# Designing a minibinder against photosystem reaction center subunit H

The target is photosystem reaction center subunit H from Bradyrhizobium, possibly a single domain of it.

Target sequence: MPSVKVRASKILKEYGEAQSDLIGKAVVLTDGKAGTVENVWLDELHGLRISIKGHDGRWPVSTIKFRES

Starting 94-residue minibinder: MSEDEVNRASNMVNFLYEILDEVIEKYGDKYRKEIRRIAKKFLEVIRIFRKIIKIYKEGESEEKFEELIKEFYEKAYKLIRDMVEFLDEKEEEQ

The predicted pose of the binder on its target:
Amino acid sequence: MPSVKVRASKILKEYGEAQSDLIGKAVVLTDGKAGTVENVWLDELHGLRISIKGHDGRWPVSTIKFRES
Amino acid sequence: MSEDEVNRASNMVNFLYEILDEVIEKYGDKYRKEIRRIAKKFLEVIRIFRKIIKIYKEGESEEKFEELIKEFYEKAYKLIRDMVEFLDEKEEEQ
């Protein structure tokens, strides 16, 4: 397993990138759900999750099929 | 109010403990003031986690639960950042 510092640094980088890349962007998930990303959330076990405006729930970033650049 | 959300927050608390343990193990004797400040921030995150547990068990406001979850992760992120920066800074001094 990577050291806790390496794991922590990866989470910080991923969160910062997701904040910049995803908030305010249109996305489509693998299950067809679509909308504008409202928030990004940390999830120690699963990386990052997003919330989508108008939908309940938080979905792993890995389930994004399409996103607006 | 999701039991999965409470479990995820608990896992994050455990992760914060892992980082804090490394900080204290490596630098606990030498940088007591800085580590005390970090520990205070950790206790604040724990206080929010306890509120999340209370709201979840009482089955009260879903809105309050979501507010606490958001605050918890915002503070957890800042604490992780502070601890990583501390570790990096002290490594460079050596």

The site on the target combines a helical face (Val4 to Tyr15), a strand-and-loop stretch (Asn39 to Arg49), and nearby Asp56 and Arg58. The binder meets it with helices 1 and 3. Every structure and binding outcome here is computed rather than measured.

## Variant 1: p.Lys70Ser

Binder Lys70, in helix 3, rests against target Trp41. Per the model, p.Lys70Ser probably impairs recognition of the target. No reliable bound structure emerges, but serine may be too short to cover the indole ring as lysine does. The starting design remains the current lead.

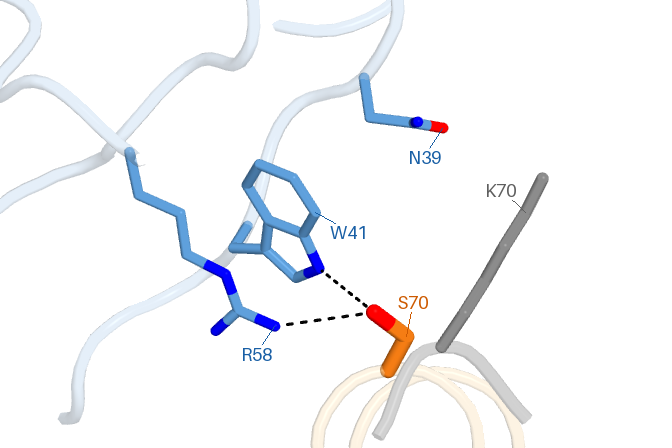
The p.Lys70Ser site near target Asn39, Trp41 and Arg58, with the old side chain gray, the new one orange and target residues blue. These views use one predicted model apiece and draw its polar contacts as dashes; the description keeps to bonds found in a majority of the models.

## Variant 2: p.Glu18Ile

Binder Glu18, in helix 1, forms a salt bridge with target Arg7. Given p.Glu18Ile, the binder is predicted to bind worse. Its placement is uncertain, though isoleucine cannot pair with a charge, a plausible cause. Glu18 stays.

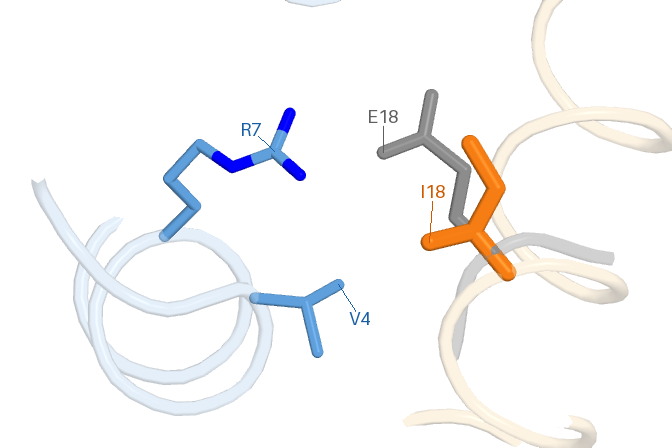
The p.Glu18Ile site beside target Val4 and Arg7.

## Variant 3: p.Ile19His + p.Tyr77Met

Binder Ile19 (helix 1) contacts target Val4, while binder Tyr77 (helix 3) spans target Leu12, Tyr15 and Leu42. Predicted affinity following this pair turns out far lower, with no dependable docked arrangement. A polar histidine and the loss of an aromatic ring could each disturb hydrophobic packing. Neither mutation is kept.

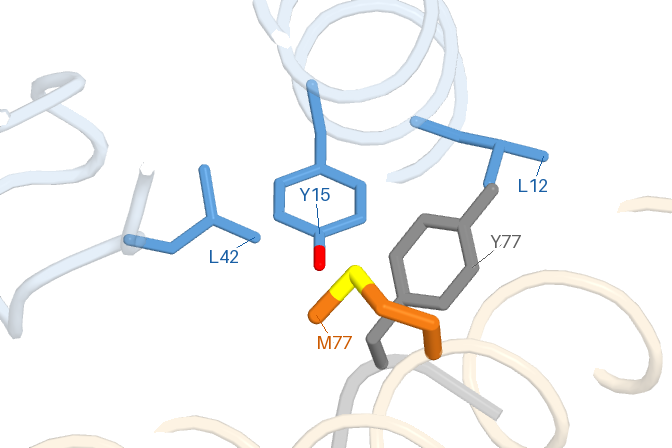
The p.Tyr77Met site with target Leu12, Tyr15 and Leu42.

## Variant 4: p.Ile69Leu + p.Tyr73His

In helix 3, binder Ile69 only grazes target Trp41 and Arg58, and binder Tyr73 lies against target Leu42. With both mutations, computed binding is up, and this variant becomes the current lead.

Both new side chains pack against target Trp41, and His73 hydrogen-bonds to the backbone of target Leu42. Binder Glu5 also gains a salt bridge to target Arg49. Better coverage of the tryptophan and a polar anchor may both contribute.

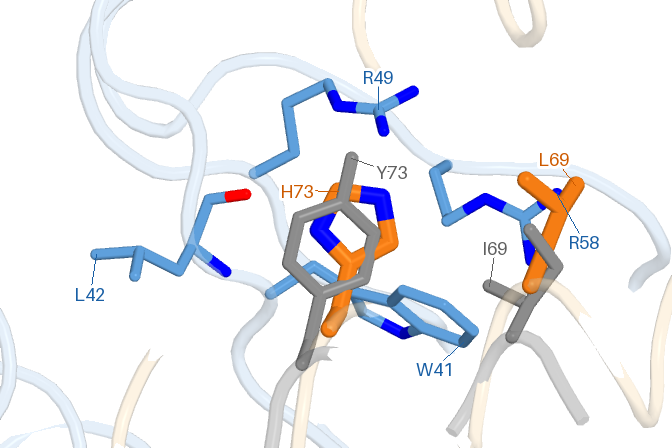
The p.Ile69Leu + p.Tyr73His sites with target Trp41, Leu42, Arg49 and Arg58.

## Variant 5: p.Glu66Pro

Binder Glu66, in helix 3, pairs with target Arg58. Our model suggests that p.Glu66Pro hinders recognition. Proline merely brushes target Trp41, and other contacts vanish, including binder Glu5's bridge to target Arg49. Lost charge and helix distortion are both plausible causes. Glu66 stays.

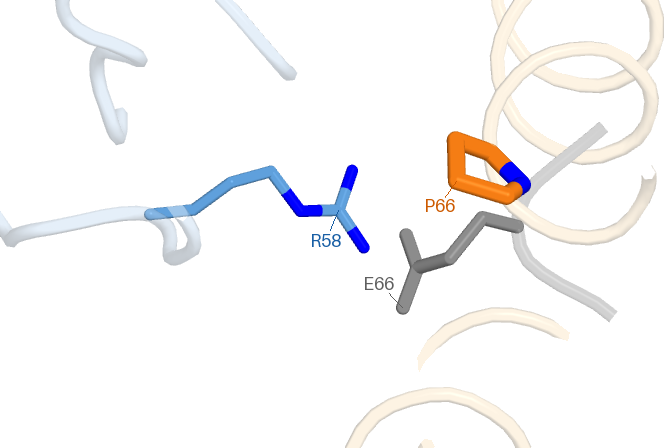
The p.Glu66Pro site beside target Arg58.

## Variant 6: p.Ile80Leu

Binder Ile80, in helix 3, contacts target Leu12. Per the model, p.Ile80Leu probably enhances recognition, and it joins the current lead.

Leucine reaches both Leu12 and Leu42 of the target, although binder Tyr77 and Arg81 each give up some packing. Branching farther from the backbone seems to suit this hydrophobic patch.

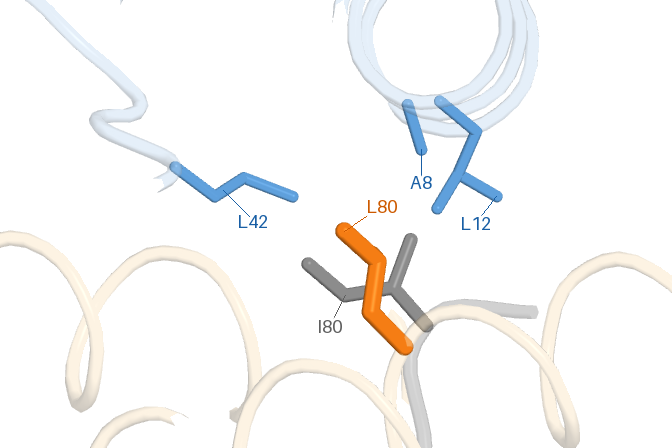
The p.Ile80Leu site with target Ala8, Leu12 and Leu42.

## Variant 7: p.Leu87Met

Binder Leu87, in helix 3, lies along target Lys5. Given p.Leu87Met, the binder is expected to bind about as well. Methionine keeps that contact, suggesting that either flexible hydrophobic chain suits the lysine's hydrocarbon stem. The current lead retains Leu87.

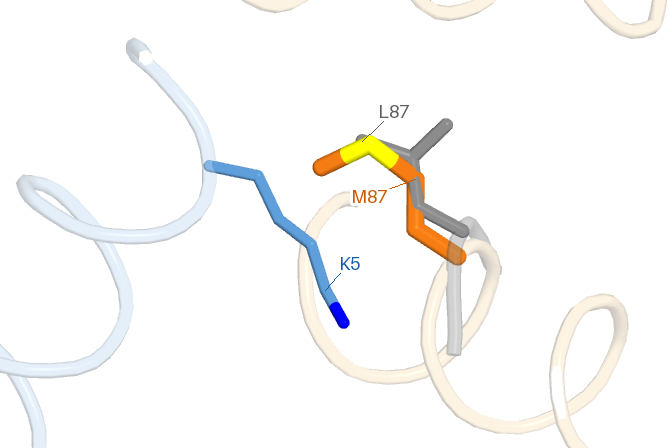
The p.Leu87Met site beside target Lys5.

## Variant 8: p.Arg8Asp + p.Glu22Tyr

In helix 1, binder Arg8 pairs with target Asp43 and contacts target His46 and Arg49, despite sharing the latter's charge. Binder Glu22 skims target Val4 and Lys5. Modelled affinity following the two mutations turns out far lower.

Tyr22 reaches target Met1 and Val4. Asp8 hydrogen-bonds to target His46 but puts negative charge beside target Asp43, and binder Glu5 loses target Arg49. Repulsion is a likely contributor, though neither mutation is tested alone. Both are discarded.

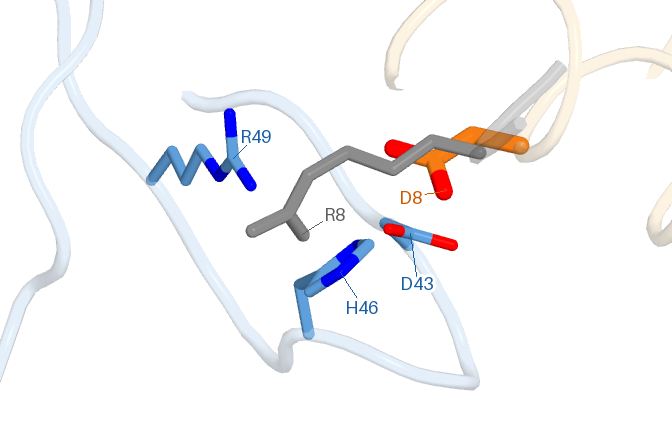
The p.Arg8Asp site with target Asp43, His46 and Arg49.

## Variant 9: p.Arg81Tyr + p.Leu87Tyr

In helix 3, binder Arg81 has marginal contact with target Leu12, and binder Leu87 leans on target Lys5. With two tyrosines here, predicted binding is down against the current lead, which stands.

The rings make much the same contacts as before, while binder Arg8 loses target His46 and binder Leu80 loses target Leu42. The added bulk may shift the binder slightly.

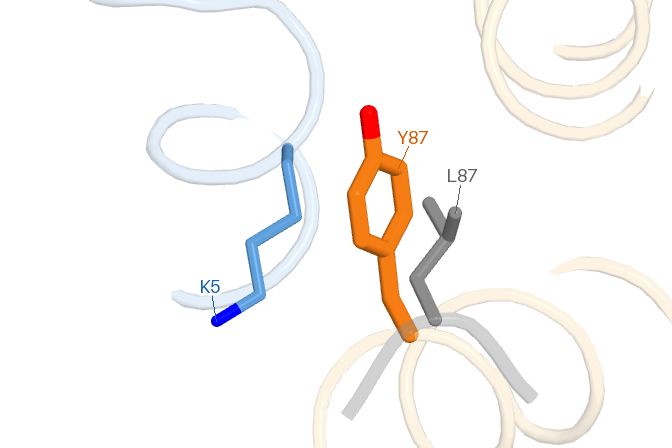
The p.Leu87Tyr site beside target Lys5.

## Variant 10: p.Glu5Asp

Binder Glu5, in helix 1, bridges target Arg49 and Arg58. Our model suggests that p.Glu5Asp greatly hinders recognition, so the current lead is unchanged.

The shorter aspartate holds only target Arg58, and binder Arg8 now sits close to that arginine too. Less compensation for this crowd of positive charges may explain the drop.

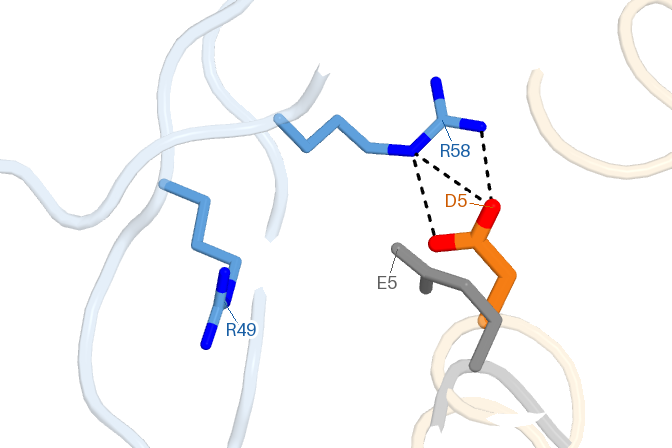
The p.Glu5Asp site with target Arg49 and Arg58.

## Variant 11: p.Leu69Gly

Binder Leu69, in helix 3, covers part of target Trp41. Per the model, p.Leu69Gly probably impairs recognition severely. Glycine hardly reaches the ring, and binder Glu5 loses its salt bridges. A packing gap and a floppier helix are likely causes. Leu69 stays.

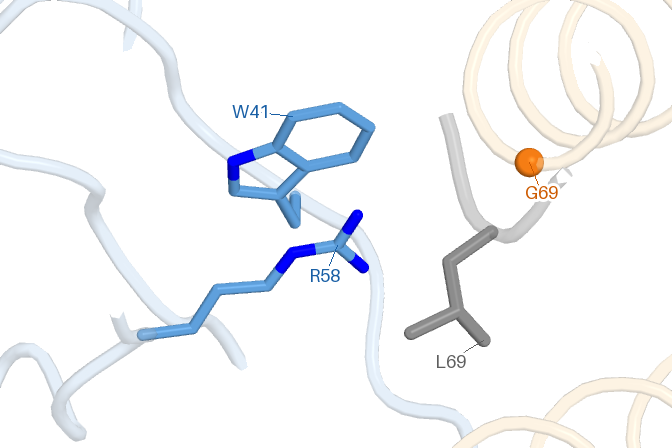
The p.Leu69Gly site with target Trp41 and Arg58.

## Variant 12: p.Glu5Asp + p.Arg8Trp

In helix 1, binder Glu5 pairs with target Arg49 and Arg58, while binder Arg8 meets target Asp43, His46 and Arg49. Given both mutations, the binder is predicted to bind better, and they enter the current lead.

Asp5 again holds only target Arg58. Trp8 packs against target Trp41 and Asp43 and hydrogen-bonds to the backbone of target Leu42. This design differs from variant 10 only at position 8, so tryptophan accounts for the reversal. It probably adds packing while removing the positive charge that made Asp5 costly.

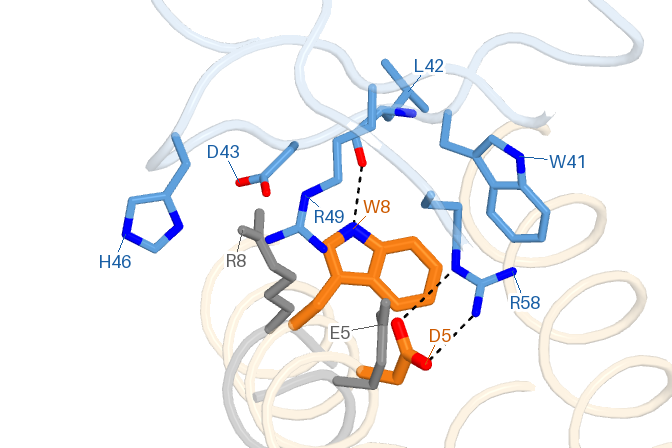
The p.Glu5Asp + p.Arg8Trp sites with target Trp41, Leu42, Asp43, His46, Arg49 and Arg58.

## Variant 13: p.Lys33Arg + p.Phe49Glu

Binder Lys33 and Phe49, in helix 2, make no lasting contact with the target. Computed affinity following this pair turns out essentially unchanged. The replacements also stay clear of the target, which probably explains the tolerance. Neither is adopted.

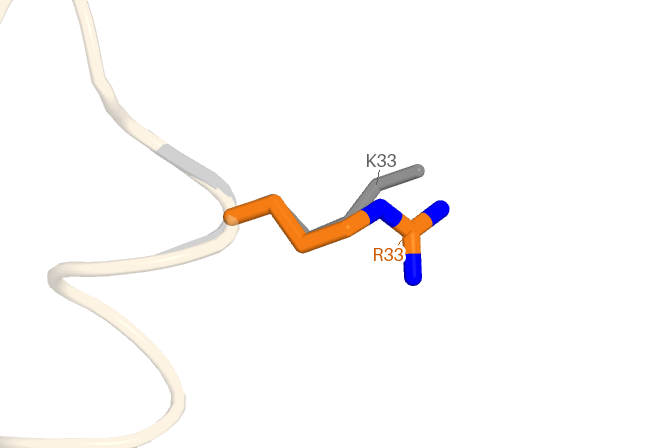
The p.Lys33Arg site, with no target residue near enough to draw.

## Variant 14: p.Asn7Glu + p.Lys78Leu

Binder Asn7 (helix 1) and Lys78 (helix 3) have no steady partners on the target. With both mutations, predicted binding is roughly flat. Neither new side chain engages the target, so the changes presumably go unfelt. The current lead stands.

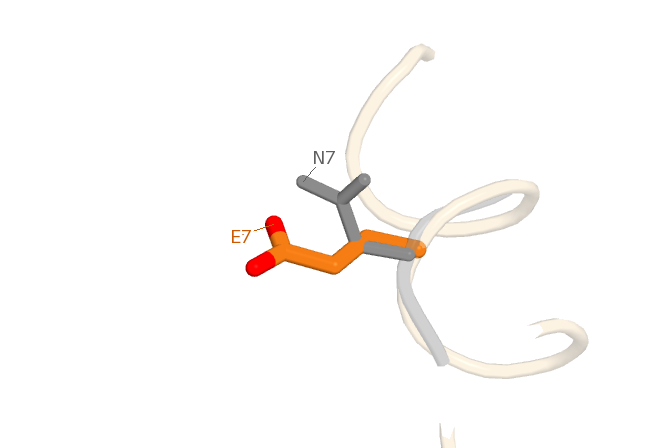
The p.Asn7Glu site, with no target residue near enough to draw.

## Variant 15: p.Asn11Asp + p.Met12Leu

In helix 1, binder Asn11 contacts target Leu45, and binder Met12 contacts target Leu42. Our model suggests that the pair enhances recognition, making this the current lead.

Both new residues touch the target only lightly, so their own contacts do not explain the gain. Binder Trp8 now reaches target Arg49 and binder Leu80 regains target Leu42, perhaps because the interface settles more closely.

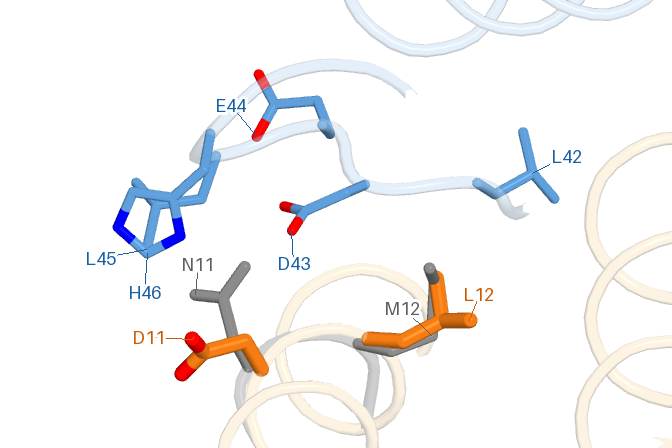
The p.Asn11Asp + p.Met12Leu sites beside the target loop from Leu42 to His46.

## Variant 16: p.Val23Ile + p.Glu92Ala

Binder Val23 (helix 1) and Glu92 (helix 3) lack persistent target contacts. Per the model, the pair probably leaves recognition intact. The replacements likewise remain off the interface, and neither is carried forward.

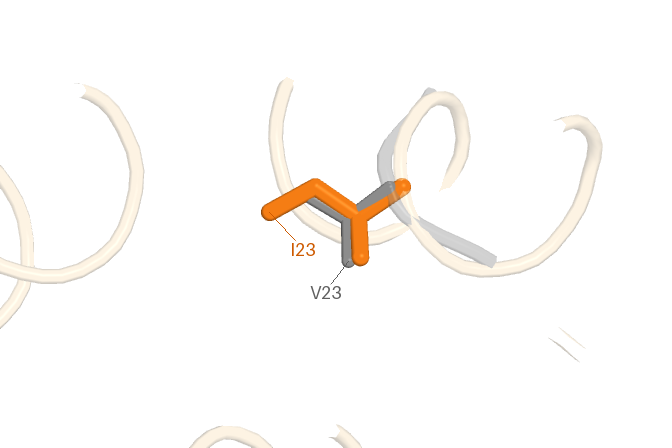
The p.Val23Ile site, with no target residue near enough to draw.

## The final design

Variant 15 is the best overall, carrying p.Glu5Asp + p.Arg8Trp + p.Asn11Asp + p.Met12Leu + p.Ile69Leu + p.Tyr73His + p.Ile80Leu. It is predicted to bind far better than the start, with a confidently modelled interface.

Final sequence: MSEDDVNWASDLVNFLYEILDEVIEKYGDKYRKEIRRIAKKFLEVIRIFRKIIKIYKEGESEEKFEELLKEFHEKAYKLLRDMVEFLDEKEEEQ

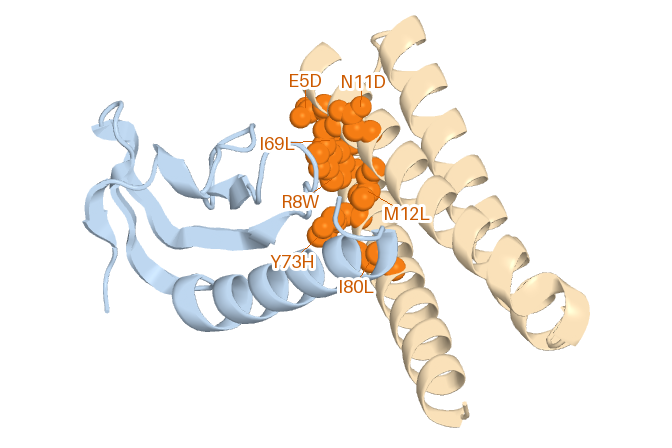
The whole final complex, with the target pale blue, the binder pale orange and side chains that differ from the start as orange spheres.

## What this target wants

The predictions favor surrounding target Trp41 with substantial side chains: binder Trp8, Leu69, Lys70 and His73. Trp8 and His73 also hydrogen-bond to the backbone of target Leu42.

Along the target's helical face, they favor hydrophobic packing. Binder Phe15 and Ile19 cover target Val4, while binder Tyr77, Leu80 and Val84 gather around target Leu12, with Tyr77 and Leu80 extending to target Leu42. Binder position 87 accepts leucine or methionine. The lightly touching binder Asp11 and Leu12 are favored as a pair.

Acidic binder residues meet the target's positive charges: Asp4 pairs with target Arg49, Asp5 and Glu66 with target Arg58, Glu18 with target Arg7, and Asp88 and Glu91 with target Lys5. Of these, only positions 5, 18 and 66 are probed.

The predictions disfavor stripping side chains from around target Trp41, replacing binder Glu18 with isoleucine or Glu66 with proline, and shortening binder Glu5 while Arg8 remains. Paired mutations also caution against an acid beside target Asp43, disturbing binder Ile19 and Tyr77, and tyrosines at binder positions 81 and 87. The changes tried away from the interface offer no clear predicted gain.